The target was Trigger factor ribosome-binding bacterial domain-containing protein.

Target sequence: MIDISFEINGRRVDPHRMQDALEGAVLQSVKEKITSKIRNIRDQKTGLPPKIRVKGTSIRNLSFDIEGSEEVIKLVKEKLK

Starting antibody Fv, with heavy (HC) and light (LC) chains each numbered sequentially: VH: QVQLVQSGAEVKKPGSSVKVSCKASGGFYFNNATSWVRQAPGQGLEWMGWILVNFGIKNYAQKFQGRVIITADESSNTAYMELNSLKSEDTAVYYCAKDDHPLFPTPDKDDLPDGAIWGQGTMVTVSS VL: DIVLTQTPLSLPVSLGDQASISCRSSQSLLDSDGDTRLHWYLQKPGQSPKLLIYKASNRASGVPDRFSGSGSGTDFTLKISRVEAEDLGVYFCSQESPYGPETFGAGTKLELK

Here is the predicted structure of the unmutated complex.
Amino acid sequence: MIDISFEINGRRVDPHRMQDALEGAVLQSVKEKITSKIRNIRDQKTGLPPKIRVKGTSIRNLSFDIEGSEEVIKLVKEKLK
Amino acid sequence: QVQLVQSGAEVKKPGSSVKVSCKASGGFYFNNATSWVRQAPGQGLEWMGWILVNFGIKNYAQKFQGRVIITADESSNTAYMELNSLKSEDTAVYYCAKDDHPLFPTPDKDDLPDGAIWGQGTMVTVSS
Amino acid sequence: DIVLTQTPLSLPVSLGDQASISCRSSQSLLDSDGDTRLHWYLQKPGQSPKLLIYKASNRASGVPDRFSGSGSGTDFTLKISRVEAEDLGVYFCSQESPYGPETFGAGTKLELK
């Protein structure tokens, strides 16, 4: 399973437990979009999936911090463009 | 360098609708909202709503709720703003705007300027 | 909604003067990360707004160093150390909160005496 975590304003958040319904819906949609684009990417040596930290100070402007080998990071970046 | 190019000026009758387009080109990032803002002649700026183009998720200013429809076409990187039941006070220049926020931050360079990139504006004139 | 109040609404100047424009927010714009999403724009006649200052004090790319922004919380100031002809126009402050609508000040017209 792909590990996708969310951090808004320096605080780890769970899209399913957000108090603001719009915020929760946005982050859930982002999770689904990322998953559909990169579900098959694995490290060739370890077989491990990438880890994605979705970060921002606002749901309107999110950045993706990718953890994995340099090869895996490159593949994920190509898919998420 | 992201550029926003809007559709051309329109003249409309009261009660009709207008749909303005905003196409992003150059370093487009799918994670950034596109906002719609209008400016009546000689007046200030009024936010109408935003959309996350690649997700189709939107938020409207309460004043326009029920009259505005903001949509997007991810494949063409184009956002649209439709305003219904036009009145003479809807005469304004309509702008799209977005932030130039990086999609993949680097460990040693996280402090990129947050800034709005604005389209050239679309004049909509509502007159009988 | 957060209300931004700009003063003055009109600022007559001579070229070379120092100019100072105030923007006050109805509530604090300081977020939990210590960021303040208060921005300044210049709109010249017939043009779209252009970003001058972001996050209260940071100059946008290509903006001359005669422009400076300061302030925190609810009180913000844009200063122009020596006004040039190209600086004439309408200045807007804006705010964007993480969870709410964008709002704008009413604008300050910088014009020749």

All structures and binding outcomes were computational predictions, and none was measured.

## Mutant 1

HC F104K with LC S32F was predicted to weaken binding. In the starting design, HC F104 lay against target F64, I66, K77 and L80, and LC S32 hydrogen-bonded to the target N9 backbone. The mutant could not be placed reliably, but lysine plausibly suited that largely hydrophobic patch poorly. The starting design remained the current lead.

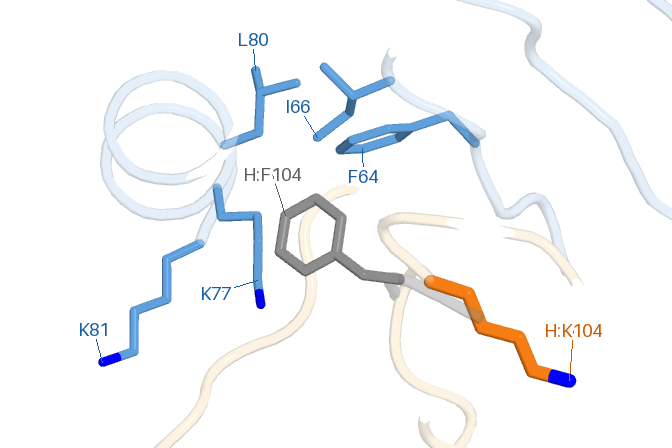
HC F104K, with the old side chain gray, the new one orange and target F64, I66, K77, L80 and K81 blue. The close-ups each come from a single predicted structure, whose polar contacts are dashed; the text goes by what most predictions agree on, which may be fewer bonds.

## Mutant 2

Combining HC N54I, L103F and F104I lowered predicted affinity. HC N54 and L103 had made backbone hydrogen bonds to target K33 and F64, respectively. No dependable binding geometry emerged, so loss of the HC F104 ring was only one possible cause.

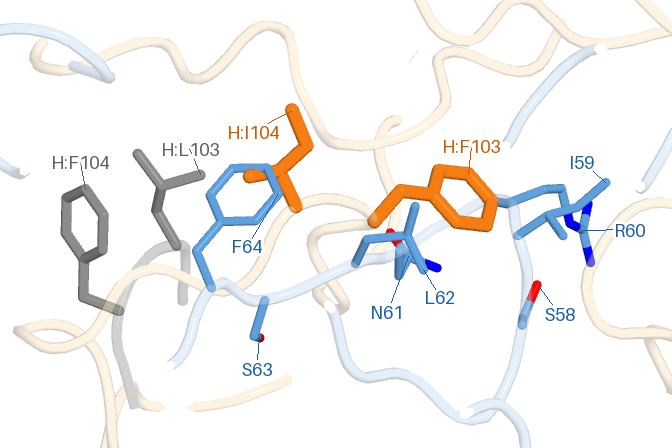
HC F104I and L103F superimposed on the earlier pose, near target S58 to F64.

## Mutant 3

HC P105T with LC D35N was superior by the score and became the current lead. HC T105 kept proline's contact with target S63, reached D65 and formed a backbone hydrogen bond with F64. Unlike proline, threonine has an amide hydrogen, which may have helped the loop pair with this target strand. LC N35 lost a marginal contact with target T57, while HC P107 and LC R37 gained packing against target D65 and T57, respectively.

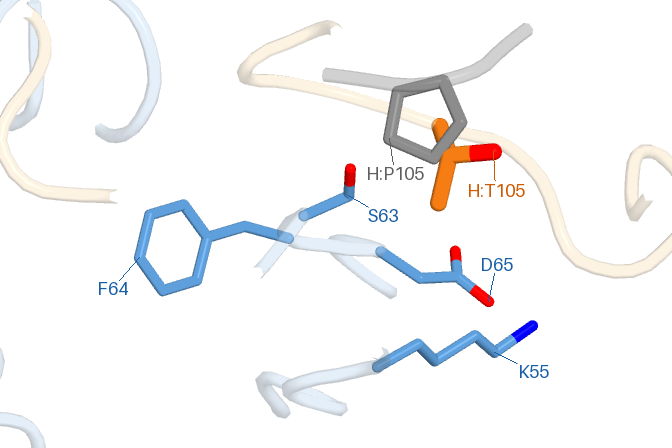
HC P105T beside target K55, S63, F64 and D65.

## Mutant 4

HC D114N with LC R37L and P98S left predicted affinity essentially unchanged and was not adopted. LC S98 retained contact with target S58 and added a hydrogen bond to the T57 backbone. Reduced packing may have offset this: LC L37 only grazed target T57, and HC L52 and T105 lost contact with target R60 and D65, respectively. HC position 114 contributed little either way.

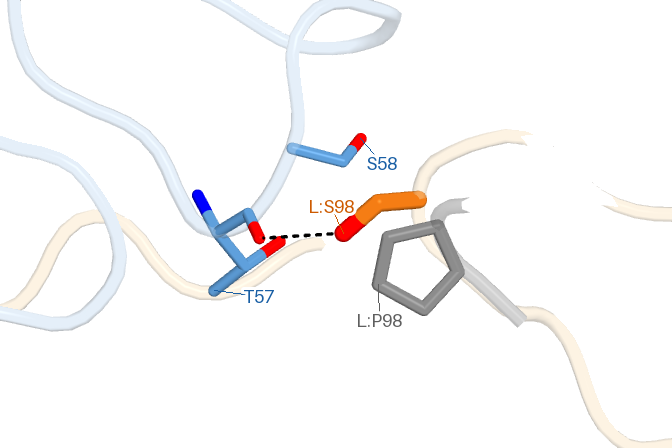
LC P98S beside target T57 and S58.

## Mutant 5

HC N31Y with F104L was predicted to weaken binding greatly. HC N31 had hydrogen-bonded to the target L62 backbone and, like HC F104, rested against target F64. Tyrosine may have been too bulky, or leucine a poor substitute for the ring, but the modelled complex was too uncertain to tell.

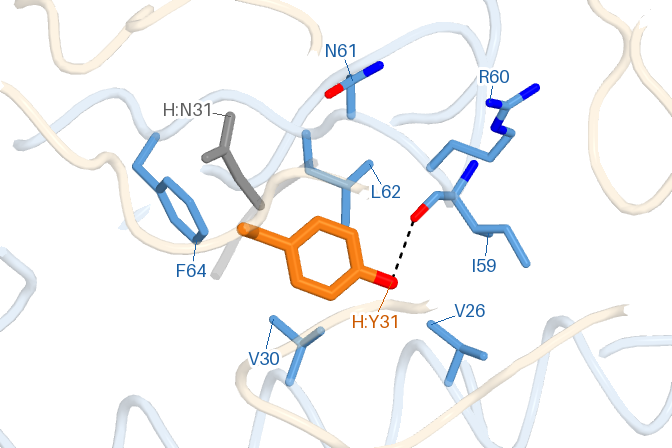
HC N31Y near target V26, V30, L62 and F64.

## Mutant 6

Predicted affinity was lower with HC L52G, HC F55K and LC E102Y. HC L52 had covered target V26 and R60, and HC F55 target S29, V30 and K33; neither replacement held a stable contact. Target R60 also lost its salt bridges to LC E102 and E96. Reduced hydrophobic cover and charge pairing probably outweighed the packing gained elsewhere.

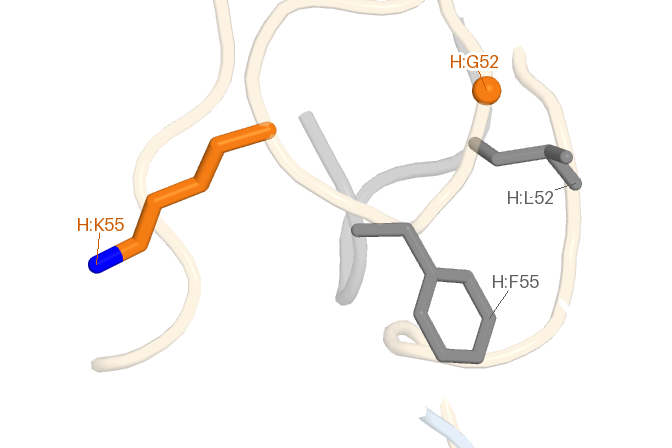
HC F55K and L52G, with the old binder superimposed on the new pose and no target residue near enough to draw.

## Mutant 7

HC D114L with LC E96M and P98S was inferior by the score. LC M96 touched target R60 but could not preserve glutamate's salt bridge, and the HC S35 hydrogen bond to that arginine disappeared. LC S98 made only glancing contacts, and HC L114 no consistent ones. Losing polar partners of target R60 may have been costly in this background.

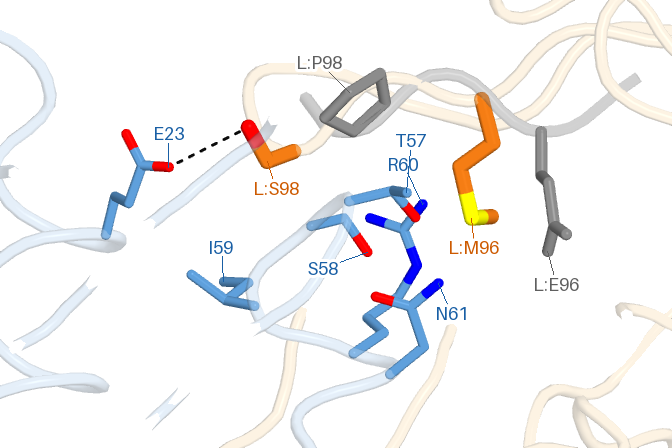
LC P98S and E96M near target E23, S58, I59 and R60.

## Mutant 8

HC F30L with LC S32N and Y99R was predicted to strengthen binding, and all were carried forward. Whereas HC F30 had contacted only target F64, leucine also reached K33 and L80, suggesting a better fit between helices and strand. LC N32 engaged target N9, and neighbouring LC D31 and D33 engaged target T57. These gains apparently outweighed the loss of LC Y99 contacts with target D20 and E23 and of backbone bonds to target R60 and L62.

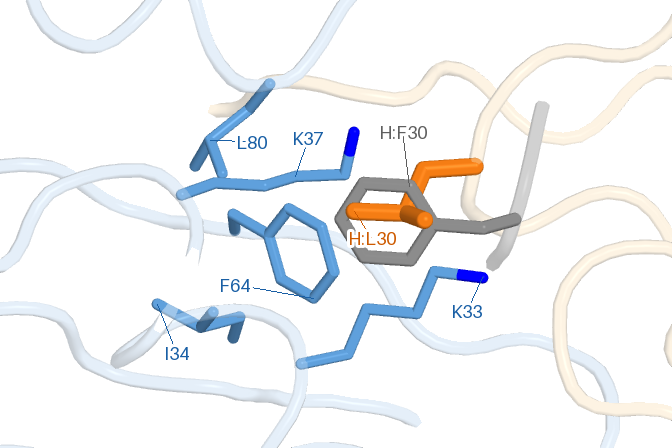
HC F30L among target K33, I34, K37, F64 and L80.

## Mutant 9

With HC L103V, HC T105S and LC N32E, predicted affinity was much lower. Both HC positions kept their backbone bonds to target F64, but serine lost threonine's packing against target S63, and HC P107 left target D65. LC E32 exchanged contact with target N9 for a salt bridge to R11. The new charge pair seemingly could not replace the lost packing.

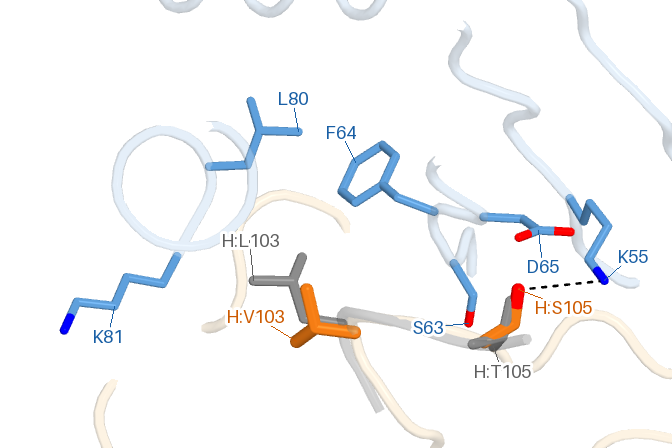
HC L103V and T105S near target S63, F64, D65 and L80.

## Mutant 10

HC D99E with LC R37N was inferior by the score. HC D99 had brushed target R60 and N61, and LC R37 had lain against target T57 and N61. Neither replacement maintained contact, and LC hydrogen bonds to target N9 and T57 disappeared. Asparagine was perhaps too short to reach this target loop.

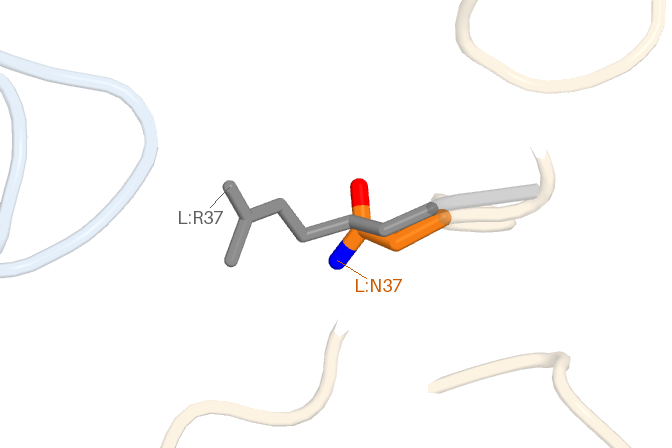
LC R37N, with the old binder superimposed on the new pose and no target residue within drawing range.

## Mutant 11

HC P102D with P107I sharply lowered predicted affinity. HC D102 preserved the backbone bond to target S63, but HC I107 only skimmed target D65, where proline had packed. Hydrogen bonds to target N61 and N9 were lost, although one to R60 returned. Removing both prolines may have loosened the loop.

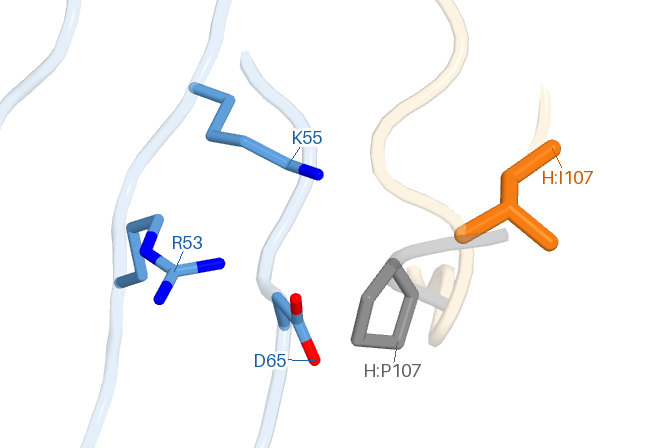
HC P107I beside target R53, K55 and D65.

## Mutant 12

HC F104Q, HC T106S and LC E96P together were far inferior by the score. No reliable complex was obtained. HC T106 and LC E96 had made only marginal contacts, so a polar residue replacing HC F104 was a plausible cause, although proline might also have distorted the LC loop.

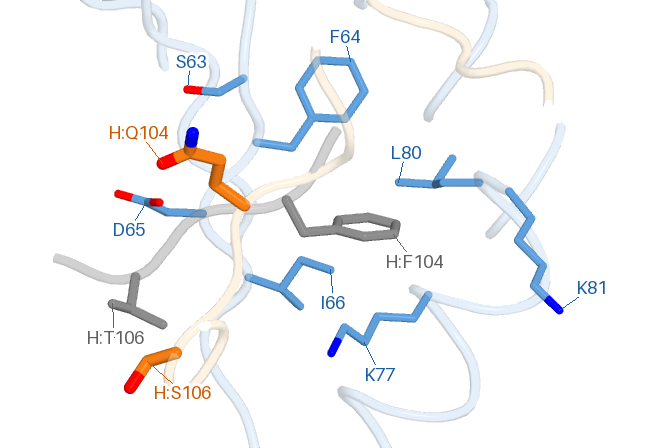
HC F104Q and T106S near target F64, D65, I66, K77 and L80.

## Mutant 13

HC N31V with LC D33P and E96I gave higher predicted affinity and became the current lead. HC V31 traded a hydrogen bond for packing against target V30, L62 and F64, a nonpolar surface likely to suit valine. LC I96, like the glutamate before it, scarcely reached target R60, which gained a salt bridge from HC D99. LC P33 gave up contacts with target N9 and T57, suggesting that these were dispensable here.

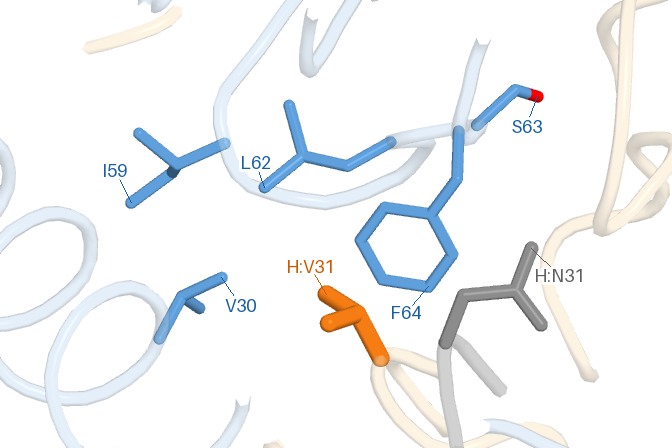
HC N31V among target V30, I59, L62, S63 and F64.

## Mutant 14

HC L103F, HC T106L and LC R99H were together predicted to weaken binding substantially. Both HC positions retained their backbone bonds, but HC F103 lost leucine's contact with target K81, which HC F28 picked up. LC H99 lost arginine's salt bridge to target D20, probably because histidine is shorter and mostly uncharged. Either loss could have contributed.

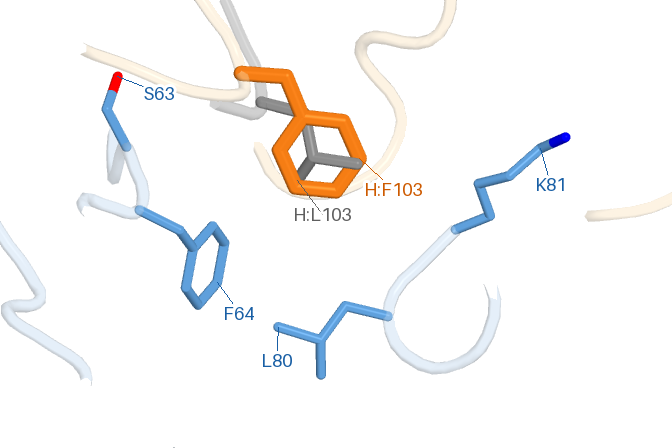
HC L103F beside target S63, F64, L80 and K81.

## Mutant 15

LC L30D with P98V raised predicted affinity, and both were kept. LC P98 had hardly reached target E23, whereas valine packed against both E23 and S58. LC position 30 made no persistent contact before or after, so the added packing offered a possible, though unisolated, explanation.

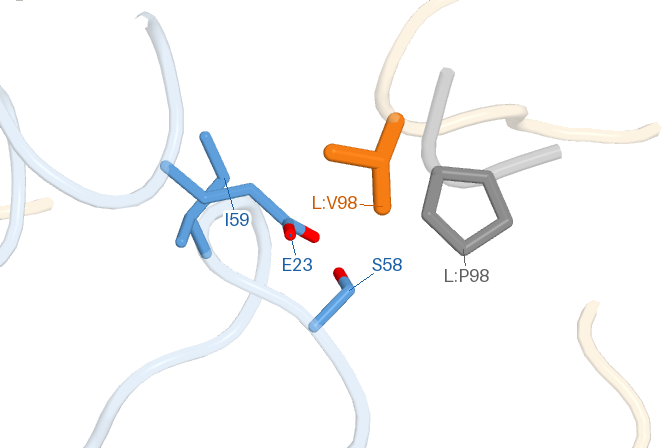
LC P98V beside target E23, S58 and I59.

## Final design and target preferences

Mutant 15 was the best design overall, with predicted affinity far above that of the start. It carried HC F30L, N31V and P105T, and LC L30D, S32N, D33P, D35N, E96I, P98V and Y99R.

Final sequence: VH: QVQLVQSGAEVKKPGSSVKVSCKASGGFYLVNATSWVRQAPGQGLEWMGWILVNFGIKNYAQKFQGRVIITADESSNTAYMELNSLKSEDTAVYYCAKDDHPLFTTPDKDDLPDGAIWGQGTMVTVSS VL: DIVLTQTPLSLPVSLGDQASISCRSSQSLDDNPGNTRLHWYLQKPGQSPKLLIYKASNRASGVPDRFSGSGSGTDFTLKISRVEAEDLGVYFCSQISVRGPETFGAGTKLELK

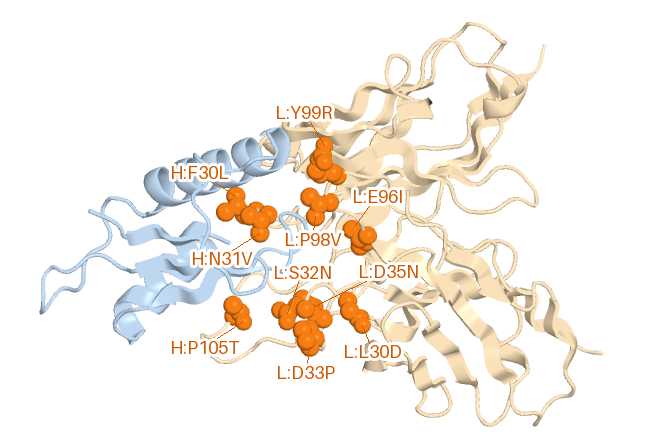
The final complex, with the target pale blue, the binder pale orange and substituted side chains as orange spheres.

Because substitutions were always combined, individual preferences remained inferences. The predictions favored hydrophobic coverage around target F64: aliphatic residues at HC 30 and 31, leucine at HC 103 and phenylalanine at HC 104. Alongside these, HC L103 and T105 paired with the target strand's backbone, with prolines retained at HC 102 and 107. Large nonpolar residues at HC 50, 52, 55 and 57 covered the target helix from L22 to K33, and LC V98 added packing nearby. The favored charges were acids at HC 99 and LC 102 for target R60, and arginine at LC 99 for target D20.

The predictions disfavored combinations that stripped packing from the helix, removed those charge pairs, or altered HC L103 or the retained prolines. The most consistent warning concerned HC F104: every mutant replacing it had lower predicted affinity and no reliable binding geometry.